# Side-chain preferences of an antibody Fv modelled against a DUF2442 protein

A phenylalanine in a short loop between two strands was the most distinctive residue of the site studied on the target, a bacterial DUF2442 domain-containing protein. Around it lay small hydrophobic residues and several acidic side chains. All structures and outcomes described here were computed, and none was measured.

Target sequence: MEKVIKVVPKEDFRLLITFNTGETKLFDARSYLEKGVFTKLKQPELFRQAYVAFDTVCWPGELDIAPETLYDASVPLSVCEDPPEYKSG

Starting Fv: VH: QITLKESGPTLVKPTQTLTLTCTFSGFSSDTGPGFASWIRQPPGKALEWLASISRSDYKNNNPSLKSRLTVTKDTSKNQVVLTMTNMDPVDTATYYCARELRYEGSQGRTDIWGQGTLVTVSS VL: DIQMTQSPSSLSTSVGDRVTITCRASQDIDDKLAWYQQKPGKAPKLLIYAASNLQSGVASRFSGSGSGTDFTFTISSLQPEDVATYFCQQDSSRERTFGQGTKLEIK

The predicted pose of the binder on its target:
Amino acid sequence: MEKVIKVVPKEDFRLLITFNTGETKLFDARSYLEKGVFTKLKQPELFRQAYVAFDTVCWPGELDIAPETLYDASVPLSVCEDPPEYKSG
Amino acid sequence: QITLKESGPTLVKPTQTLTLTCTFSGFSSDTGPGFASWIRQPPGKALEWLASISRSDYKNNNPSLKSRLTVTKDTSKNQVVLTMTNMDPVDTATYYCARELRYEGSQGRTDIWGQGTLVTVSS
Amino acid sequence: DIQMTQSPSSLSTSVGDRVTITCRASQDIDDKLAWYQQKPGKAPKLLIYAASNLQSGVASRFSGSGSGTDFTFTISSLQPEDVATYFCQQDSSRERTFGQGTKLEIK
């Protein structure tokens, strides 16, 4: 069963995700931002607040994406460039 | 005012399937609490977590009961549903639905509970 | 799964007394520990989460401390309305587990 261990928000609504398998994968969240309550995440300030809880990626406002979904839809970092992180403060 | 209310049968016979419904209200723009769980308490005994479901349909079951439990949601009715198969007299308990709030690194804290419903399993 | 052991199982004390209840986890759970109050015939009420954070709307006489495996819940000055059973619960693993409870009564 896939579990998220670490998440790093990236530019253009992407997430760099480390799973309990040891894999690091890049998830493109843009298609999810068109779905109902997830439209709130079009605000980059909110998107950047992604955190790990319940073994998955969560955001304020009780939003999550299941770890199996994240795993299946993410691409291995080895087949893509690592996008830049958001700048800190 | 966020509220949760359990409904379903109060008496089931051994081997029957229990179906409990949690109806929630007081959410301003969404069809549910985001993260919900079912917890039971046999009379005079400790609480036992049963299952949880998230807004994105991420589900987890207590592994000691996992083959017996199904949790689903019906967003159009503001409901979360627990199904538990093959009921036995030891499953007699008060069943609660509850809302969980996440914080970093956690499985969530349970900040809002329904009133609970006593389910008795006997012939 | 992670076992939670509470101590004592019951406690009888006087209004105004300081009450201490302990909870021990079978493995390191960091600060992922909550305390609940349950009055007879009622659902549990969350008092404390993350070992020491007071839930909104909860009286300041309630407090918690600890990390790792050993946790303490304190009522600084017992009030009549605090008669209840108190439970700890770990939320570090998916299989959330509860302590067996401590029944608090007034002498």
């Amino acid at each position: 069963m896939e579990k998220v261990i670490k998440v790093v928000p990236k530019e253009d609504f992407r997430l760099l995700i480390t799973f309990n398998t040891g894999e690091t994968k890049l998830f493109d969240a843009r298609s999810y931002l068109e779905k109902g309550v997830f439209t709130k995440l079009k605000q980059p300030e909110l998107f950047r607040q992604a955190y790990v809880a319940f073994d998955t990626v969560c955001w304020p406002g009780e939003l999550d994406i299941a770890p199996e979904t994240l795993y299946d839809a993410s691409v291995p970092l080895s087949v893509c460039e690592d996008p830049p992180e958001y700048k800190s403060g | 005012q966020i509220t949760l209310k359990e409904s379903g049968p109060t008496l089931v016979k051994p081997t029957q399937t229990l179906t409990l419904t949690c109806t929630f209200s007081g959410f301003s723009s969404d069809t549910g609490p985001g993260f919900a769980s079912w917890i039971r308490q046999p009379p005079g005994k400790a609480l036992e977590w049963l299952a949880s479901i998230s807004r994105s349909d991420y589900k987890n079951n207590n592994p000691s009961l996992k083959s017996r439990l199904t949790v689903t949601k019906d967003t159009s009715k503001n409901q979360v549903v627990l199904t538990m198969t093959n009921m036995d007299p030891v499953d007699t308990a008060t069943y609660y639905c509850a809302r969980e709030l996440r914080y970093e690194g956690s499985q969530g804290r349970t900040d809002i509970w329904g009133q609970g419903t006593l389910v008795t399993v006997s012939s | 799964d992670i076992q939670m052991t509470q101590s004592p199982s019951s406690l009888s004390t006087s209004v105004g007394d300081r009450v201490t209840i302990t909870c021990r986890a079978s493995q390191d759970i960091d600060d992922k520990l909550a305390w609940y109050q349950q009055k007879p015939g009622k659902a549990p009420k969350l008092l404390i989460y993350a070992a020491s954070n007071l839930q909104s709307g909860v009286a300041s006489r309630f407090s918690g401390s600890g990390s790792g495996t050993d946790f303490t819940f304190t009522i600084s000055s017992l009030q009549p309305e605090d008669v209840a059973t108190y439970f700890c619960q770990q939320d570090s693993s998916r299989e959330r587990t509860f302590g067996q409870g401590t029944k608090l009564e007034i002498k």

Antibody residues are marked HC (heavy chain) or LC (light chain) and numbered sequentially along each chain. In the starting model, HC Tyr58, HC Arg102, HC Gln107 and LC Arg96 surrounded the target's Phe54. In CDR-H2, HC Ser54 and HC Ser56 hydrogen-bonded to target Asp64, while CDR-H3 paired its backbone with that of target Val52 and Phe54. Each trial was compared with the baseline, the best design up to that point.

Trial 1. Mutating HC tyrosine 58 to arginine greatly reduced predicted binding. The tyrosine had rested against target Phe54, Thr56, Ala66 and Pro67 and hydrogen-bonded to the Phe54 backbone, whereas the variant could not be placed reliably. A flexible, charged side chain probably made a poor substitute for a flat ring on this largely nonpolar patch.

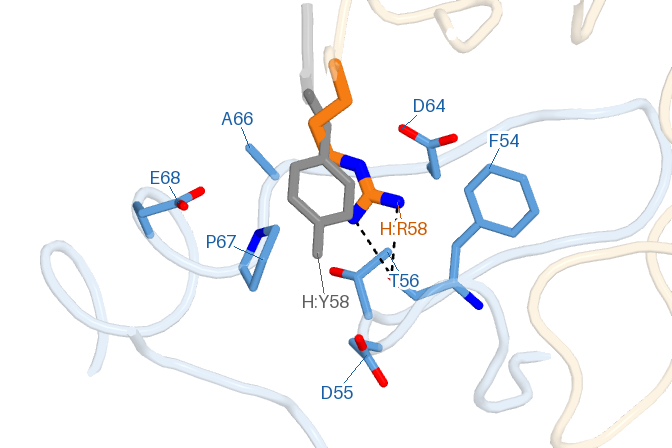
HC tyrosine 58 (gray) to arginine (orange), with target residues including Phe54, Ala66 and Pro67 in blue. Dashes in these pictures mark polar contacts in a single prediction; the text goes by what most predictions agree on, which may be fewer bonds.

Trial 2. Changing HC arginine 102 to tyrosine gave a far poorer predicted binder. This CDR-H3 arginine had lain along target Ala53, Phe54 and Cys58, and no dependable pose emerged without it. A long, rigid side chain may have been unable to follow the same surface.

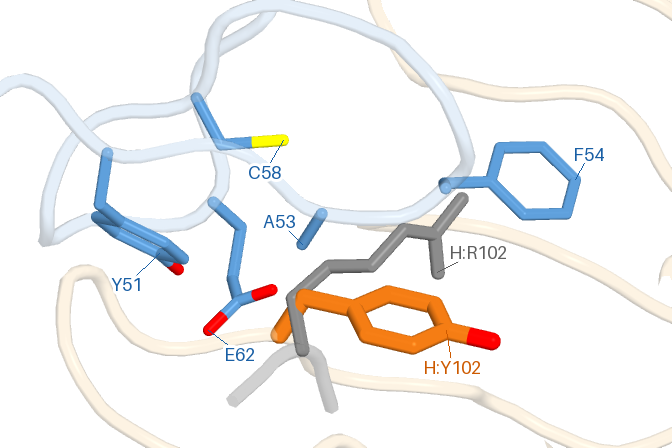
HC arginine 102 to tyrosine, overlaid on the baseline pose beside target Ala53, Phe54 and Cys58.

Trial 3. The mutation of HC arginine 102 to tryptophan underperformed in silico. The model left it uncertain whether the indole could replace the contacts with target Ala53, Phe54 and Cys58. Bulk may have contributed, but tryptophan cost less than the smaller tyrosine, so size alone did not explain the results.

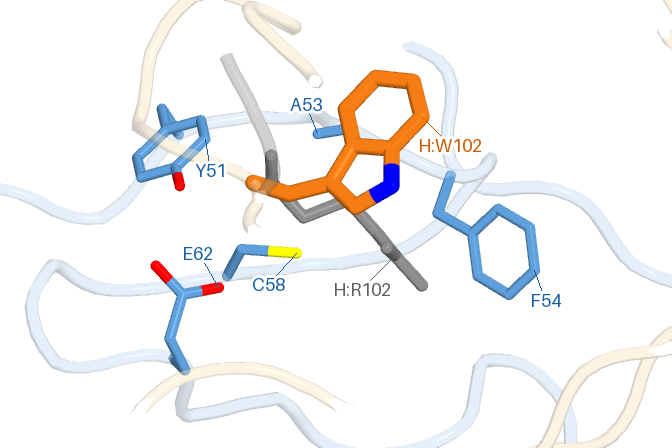
HC arginine 102 to tryptophan, overlaid on the baseline pose near target Tyr51, Ala53 and Phe54.

Trial 4. Mutating HC glutamine 107 to aspartate left predicted binding essentially unchanged, and the baseline was retained. The glutamine had touched target Phe54 and hydrogen-bonded to Asp55. Aspartate made no persistent contact, although the backbone of HC Gly34 gained a hydrogen bond to target Glu62. Either the glutamine contributed little or the new bond offset its loss.

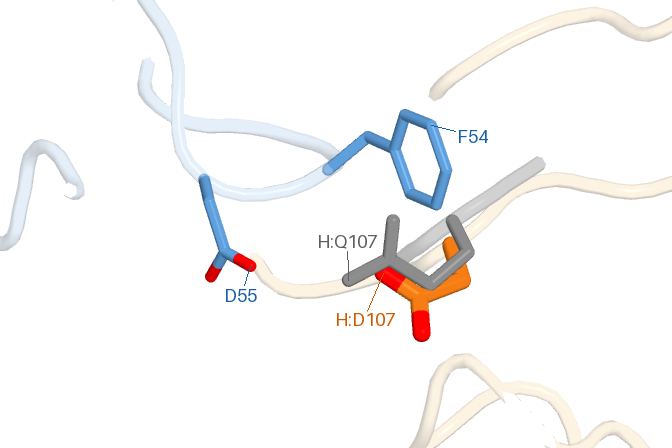
HC glutamine 107 to aspartate, with target Phe54 and Asp55.

Trial 5. Changing HC arginine 102 to glutamate was predicted to weaken binding severely. The packing against target Ala53, Phe54 and Cys58 gave way to an ill-defined complex. A carboxylate would be costly to bury on that nonpolar surface, and nearby target Glu62 may also have repelled it.

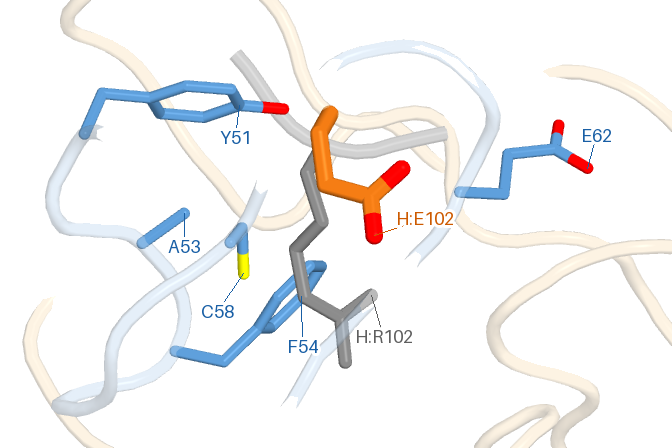
HC arginine 102 to glutamate, with target Ala53, Phe54, Cys58 and Glu62.

Trial 6. The mutation of HC serine 54 to valine made the Fv much less likely to bind, by the model. The serine had hydrogen-bonded to target Asp64, and the variant had no trustworthy placement. Valine lacks a hydroxyl, so it presumably deprived the carboxylate of a partner while crowding it with a branched, nonpolar group.

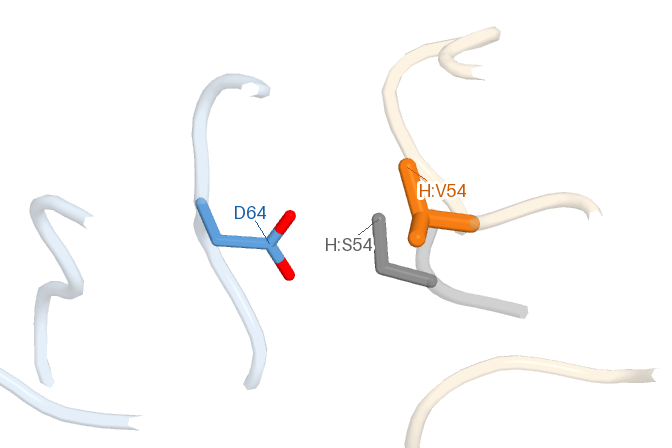
HC serine 54 to valine, with target Asp64.

Trial 7. Mutating HC aspartate 30 to isoleucine sharply reduced predicted binding. This CDR-H1 aspartate had only grazed target Val37, yet the model could not settle on a pose for the variant. The contacts did not explain so large a loss, although an effect on loop shape was possible.

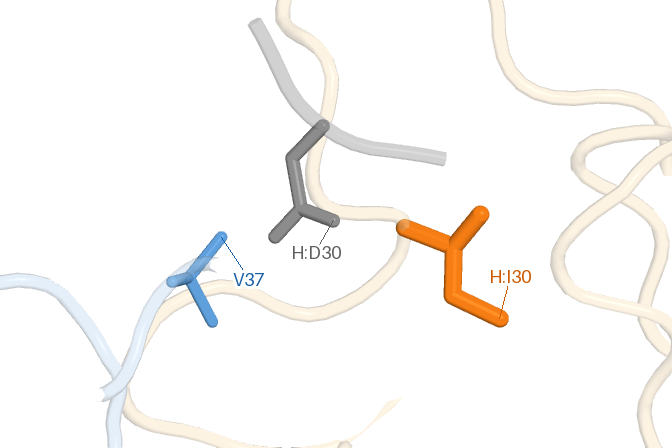
HC aspartate 30 to isoleucine, superimposed on the baseline pose near target Val37.

Trial 8. Changing LC arginine 94 to asparagine improved predicted binding, and the variant became the baseline. The CDR-L3 arginine had contacted target Met1 and formed a salt bridge with Asp55, whereas asparagine made no lasting contact. Elsewhere, HC Ser52 met target Phe54, and the backbones of HC Arg55 and HC Ser56 gained hydrogen bonds to target Asp64. HC Tyr58 lost its hydrogen bond and its contact with target Thr56, and HC Gln107 no longer touched Phe54. Releasing the salt bridge may have let CDR-H2 seat more favorably.

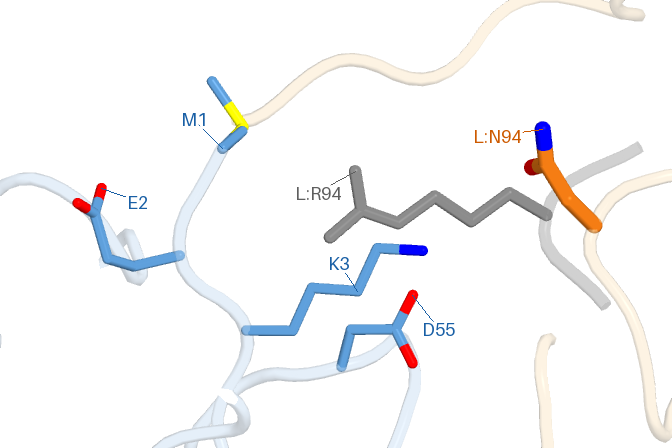
LC arginine 94 to asparagine, with target Met1, Glu2, Lys3 and Asp55.

Trial 9. The mutation of HC phenylalanine 35 to arginine underperformed the new baseline in silico by a wide margin. The phenylalanine had lain across target Glu62, Leu63 and Asp64, with its backbone hydrogen-bonded to Glu62. Arginine yielded no reliable complex despite these acidic neighbors, suggesting that ring packing mattered more here than complementary charge.

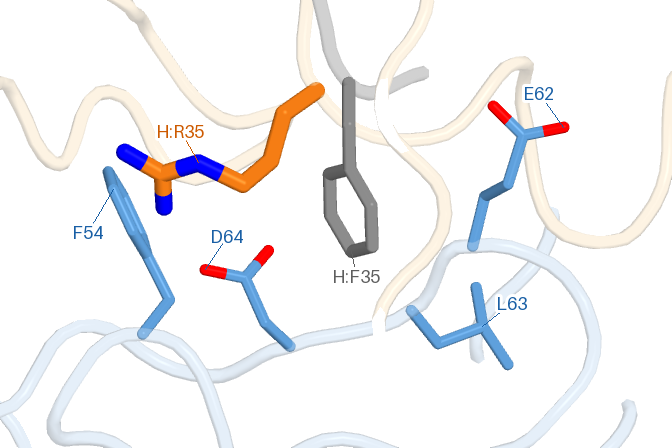
HC phenylalanine 35 to arginine, overlaid on the baseline pose beside target Glu62, Leu63 and Asp64.

Trial 10. Mutating HC arginine 102 to histidine produced a better predicted binder and was carried forward. Histidine kept the contacts with target Ala53 and Phe54 that arginine made in the baseline, and HC Phe35 now reached Phe54 as well. A compact, mostly neutral ring may have fitted where larger rings and an acid had not. Those alternatives, however, had been tried before the LC mutation, so the comparison was imperfect.

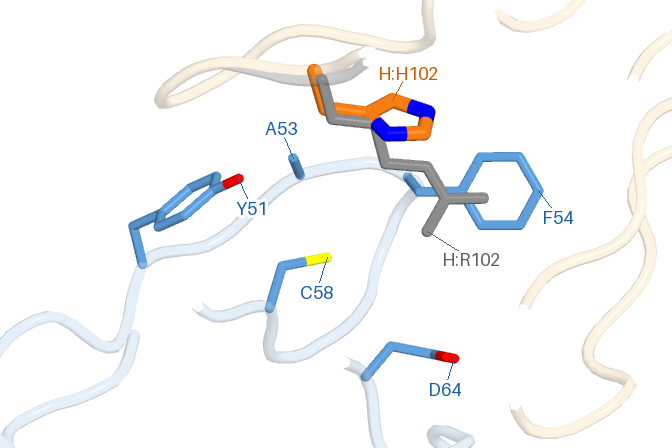
HC arginine 102 to histidine, with target Tyr51, Ala53, Phe54 and Cys58.

Trial 11. Changing HC tyrosine 58 to asparagine was predicted to weaken binding greatly. The tyrosine had covered target Phe54, Asp55, Ala66 and Pro67, and the variant's position was unresolved. Since the tyrosine's hydrogen bond was already absent from the baseline, this result, like that for arginine, pointed to the ring's broad surface as the important feature.

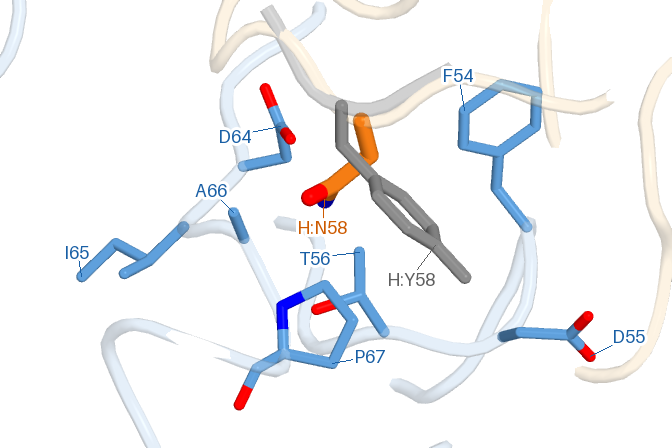
HC tyrosine 58 to asparagine, superimposed on the baseline pose near target Phe54, Ala66 and Pro67.

Trial 12. The mutation of HC serine 56 to aspartate left the Fv far less likely to bind, by the model. The serine had hydrogen-bonded to target Asp64 through both backbone and side chain, touched Ile65 and bonded to the Ala66 backbone. No convincing pose remained with aspartate, probably because it replaced a hydrogen-bond donor with a negative charge beside another carboxylate.

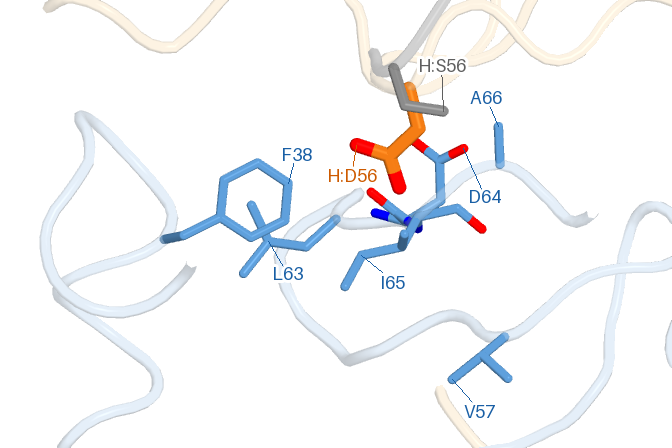
HC serine 56 to aspartate, overlaid on the baseline pose beside target Asp64, Ile65 and Ala66.

Trial 13. Mutating HC glycine 105 to leucine gave a much poorer predicted binder. The glycine had formed a main-chain hydrogen bond with the backbone of target Val52, and the variant could not be positioned with confidence. Leucine can make the same bond in principle, so the loss more likely reflected crowding or a loop conformation that favored glycine.

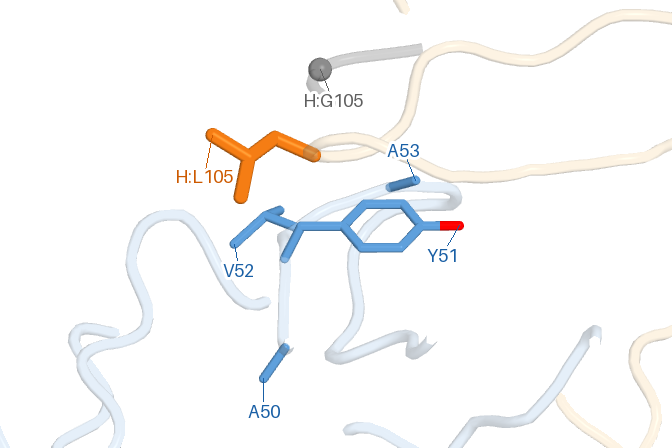
HC glycine 105 to leucine, superimposed on the baseline pose near target Tyr51, Val52 and Ala53.

Trial 14. The mutation of HC aspartate 57 to glycine outperformed the baseline in silico and was kept. Neither residue made sustained contact with the target. Nearby, HC Arg55 gained a hydrogen bond to the backbone of target Gly61, while HC Ser56 lost its contacts with target Ile65 and Ala66. The benefit was presumably indirect, arising from an easier CDR-H2 turn or from less negative charge near an acidic surface.

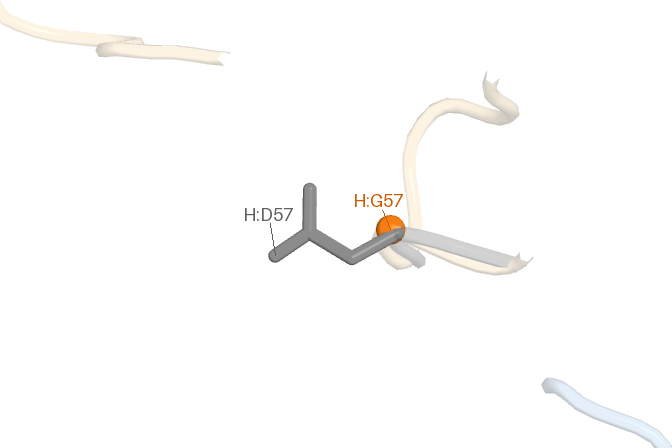
HC aspartate 57 to glycine, with no target residue close enough to be drawn.

Trial 15. Changing HC phenylalanine 35 to serine reduced predicted binding drastically. The ring had spanned target Phe54, Glu62 and Asp64, and the modelled complex became uncertain without it. Serine was probably too small to fill that space, which, together with the arginine result, suggested a need for a broad hydrophobic side chain.

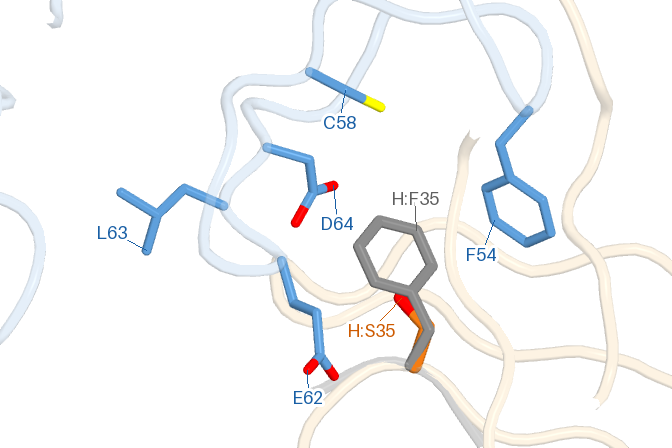
HC phenylalanine 35 to serine, overlaid on the baseline pose beside target Phe54, Glu62 and Asp64.

The best design combined LC arginine 94 to asparagine, HC arginine 102 to histidine and HC aspartate 57 to glycine. It was a far better predicted binder than the starting Fv, and its interface was modelled with confidence.

Final Fv: VH: QITLKESGPTLVKPTQTLTLTCTFSGFSSDTGPGFASWIRQPPGKALEWLASISRSGYKNNNPSLKSRLTVTKDTSKNQVVLTMTNMDPVDTATYYCARELHYEGSQGRTDIWGQGTLVTVSS VL: DIQMTQSPSSLSTSVGDRVTITCRASQDIDDKLAWYQQKPGKAPKLLIYAASNLQSGVASRFSGSGSGTDFTFTISSLQPEDVATYFCQQDSSNERTFGQGTKLEIK

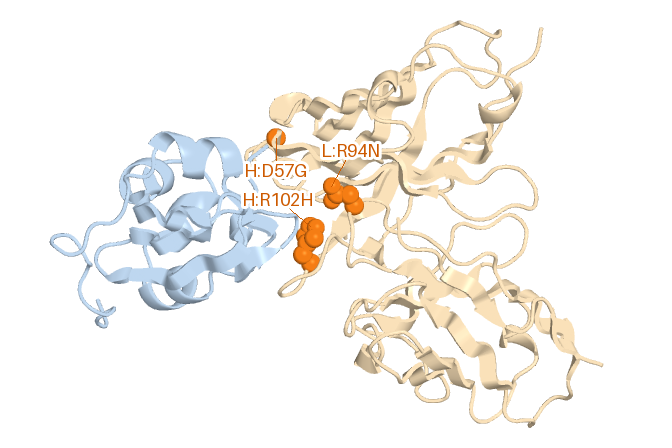
The final complex, with the target in pale blue, the Fv in pale orange and the side chains that differ from the start as orange spheres.

Overall, the predictions favored a heavy-chain interface that enclosed target Phe54 with rings: phenylalanine at HC 35, tyrosine at HC 58 and the compact histidine at HC 102. They also favored small hydrogen-bond donors facing target Asp64, supplied by HC Ser54 and HC Ser56, and glycine at HC 105, where CDR-H3 paired with the target backbone. HC Arg55 bonded to the backbone of target Gly61 and Glu62, and HC Arg99 formed a salt bridge with Glu62, although neither arginine was varied. At the margins, the model preferred asparagine to arginine at LC 94, glycine to aspartate at HC 57, and aspartate to isoleucine at HC 30. The changes to avoid, by these predictions, were removing the rings at HC 35 or HC 58, placing a larger ring at HC 102, adding nonpolar bulk at HC 54 or HC 105, and presenting an acid to this already acidic site from HC 56 or HC 102.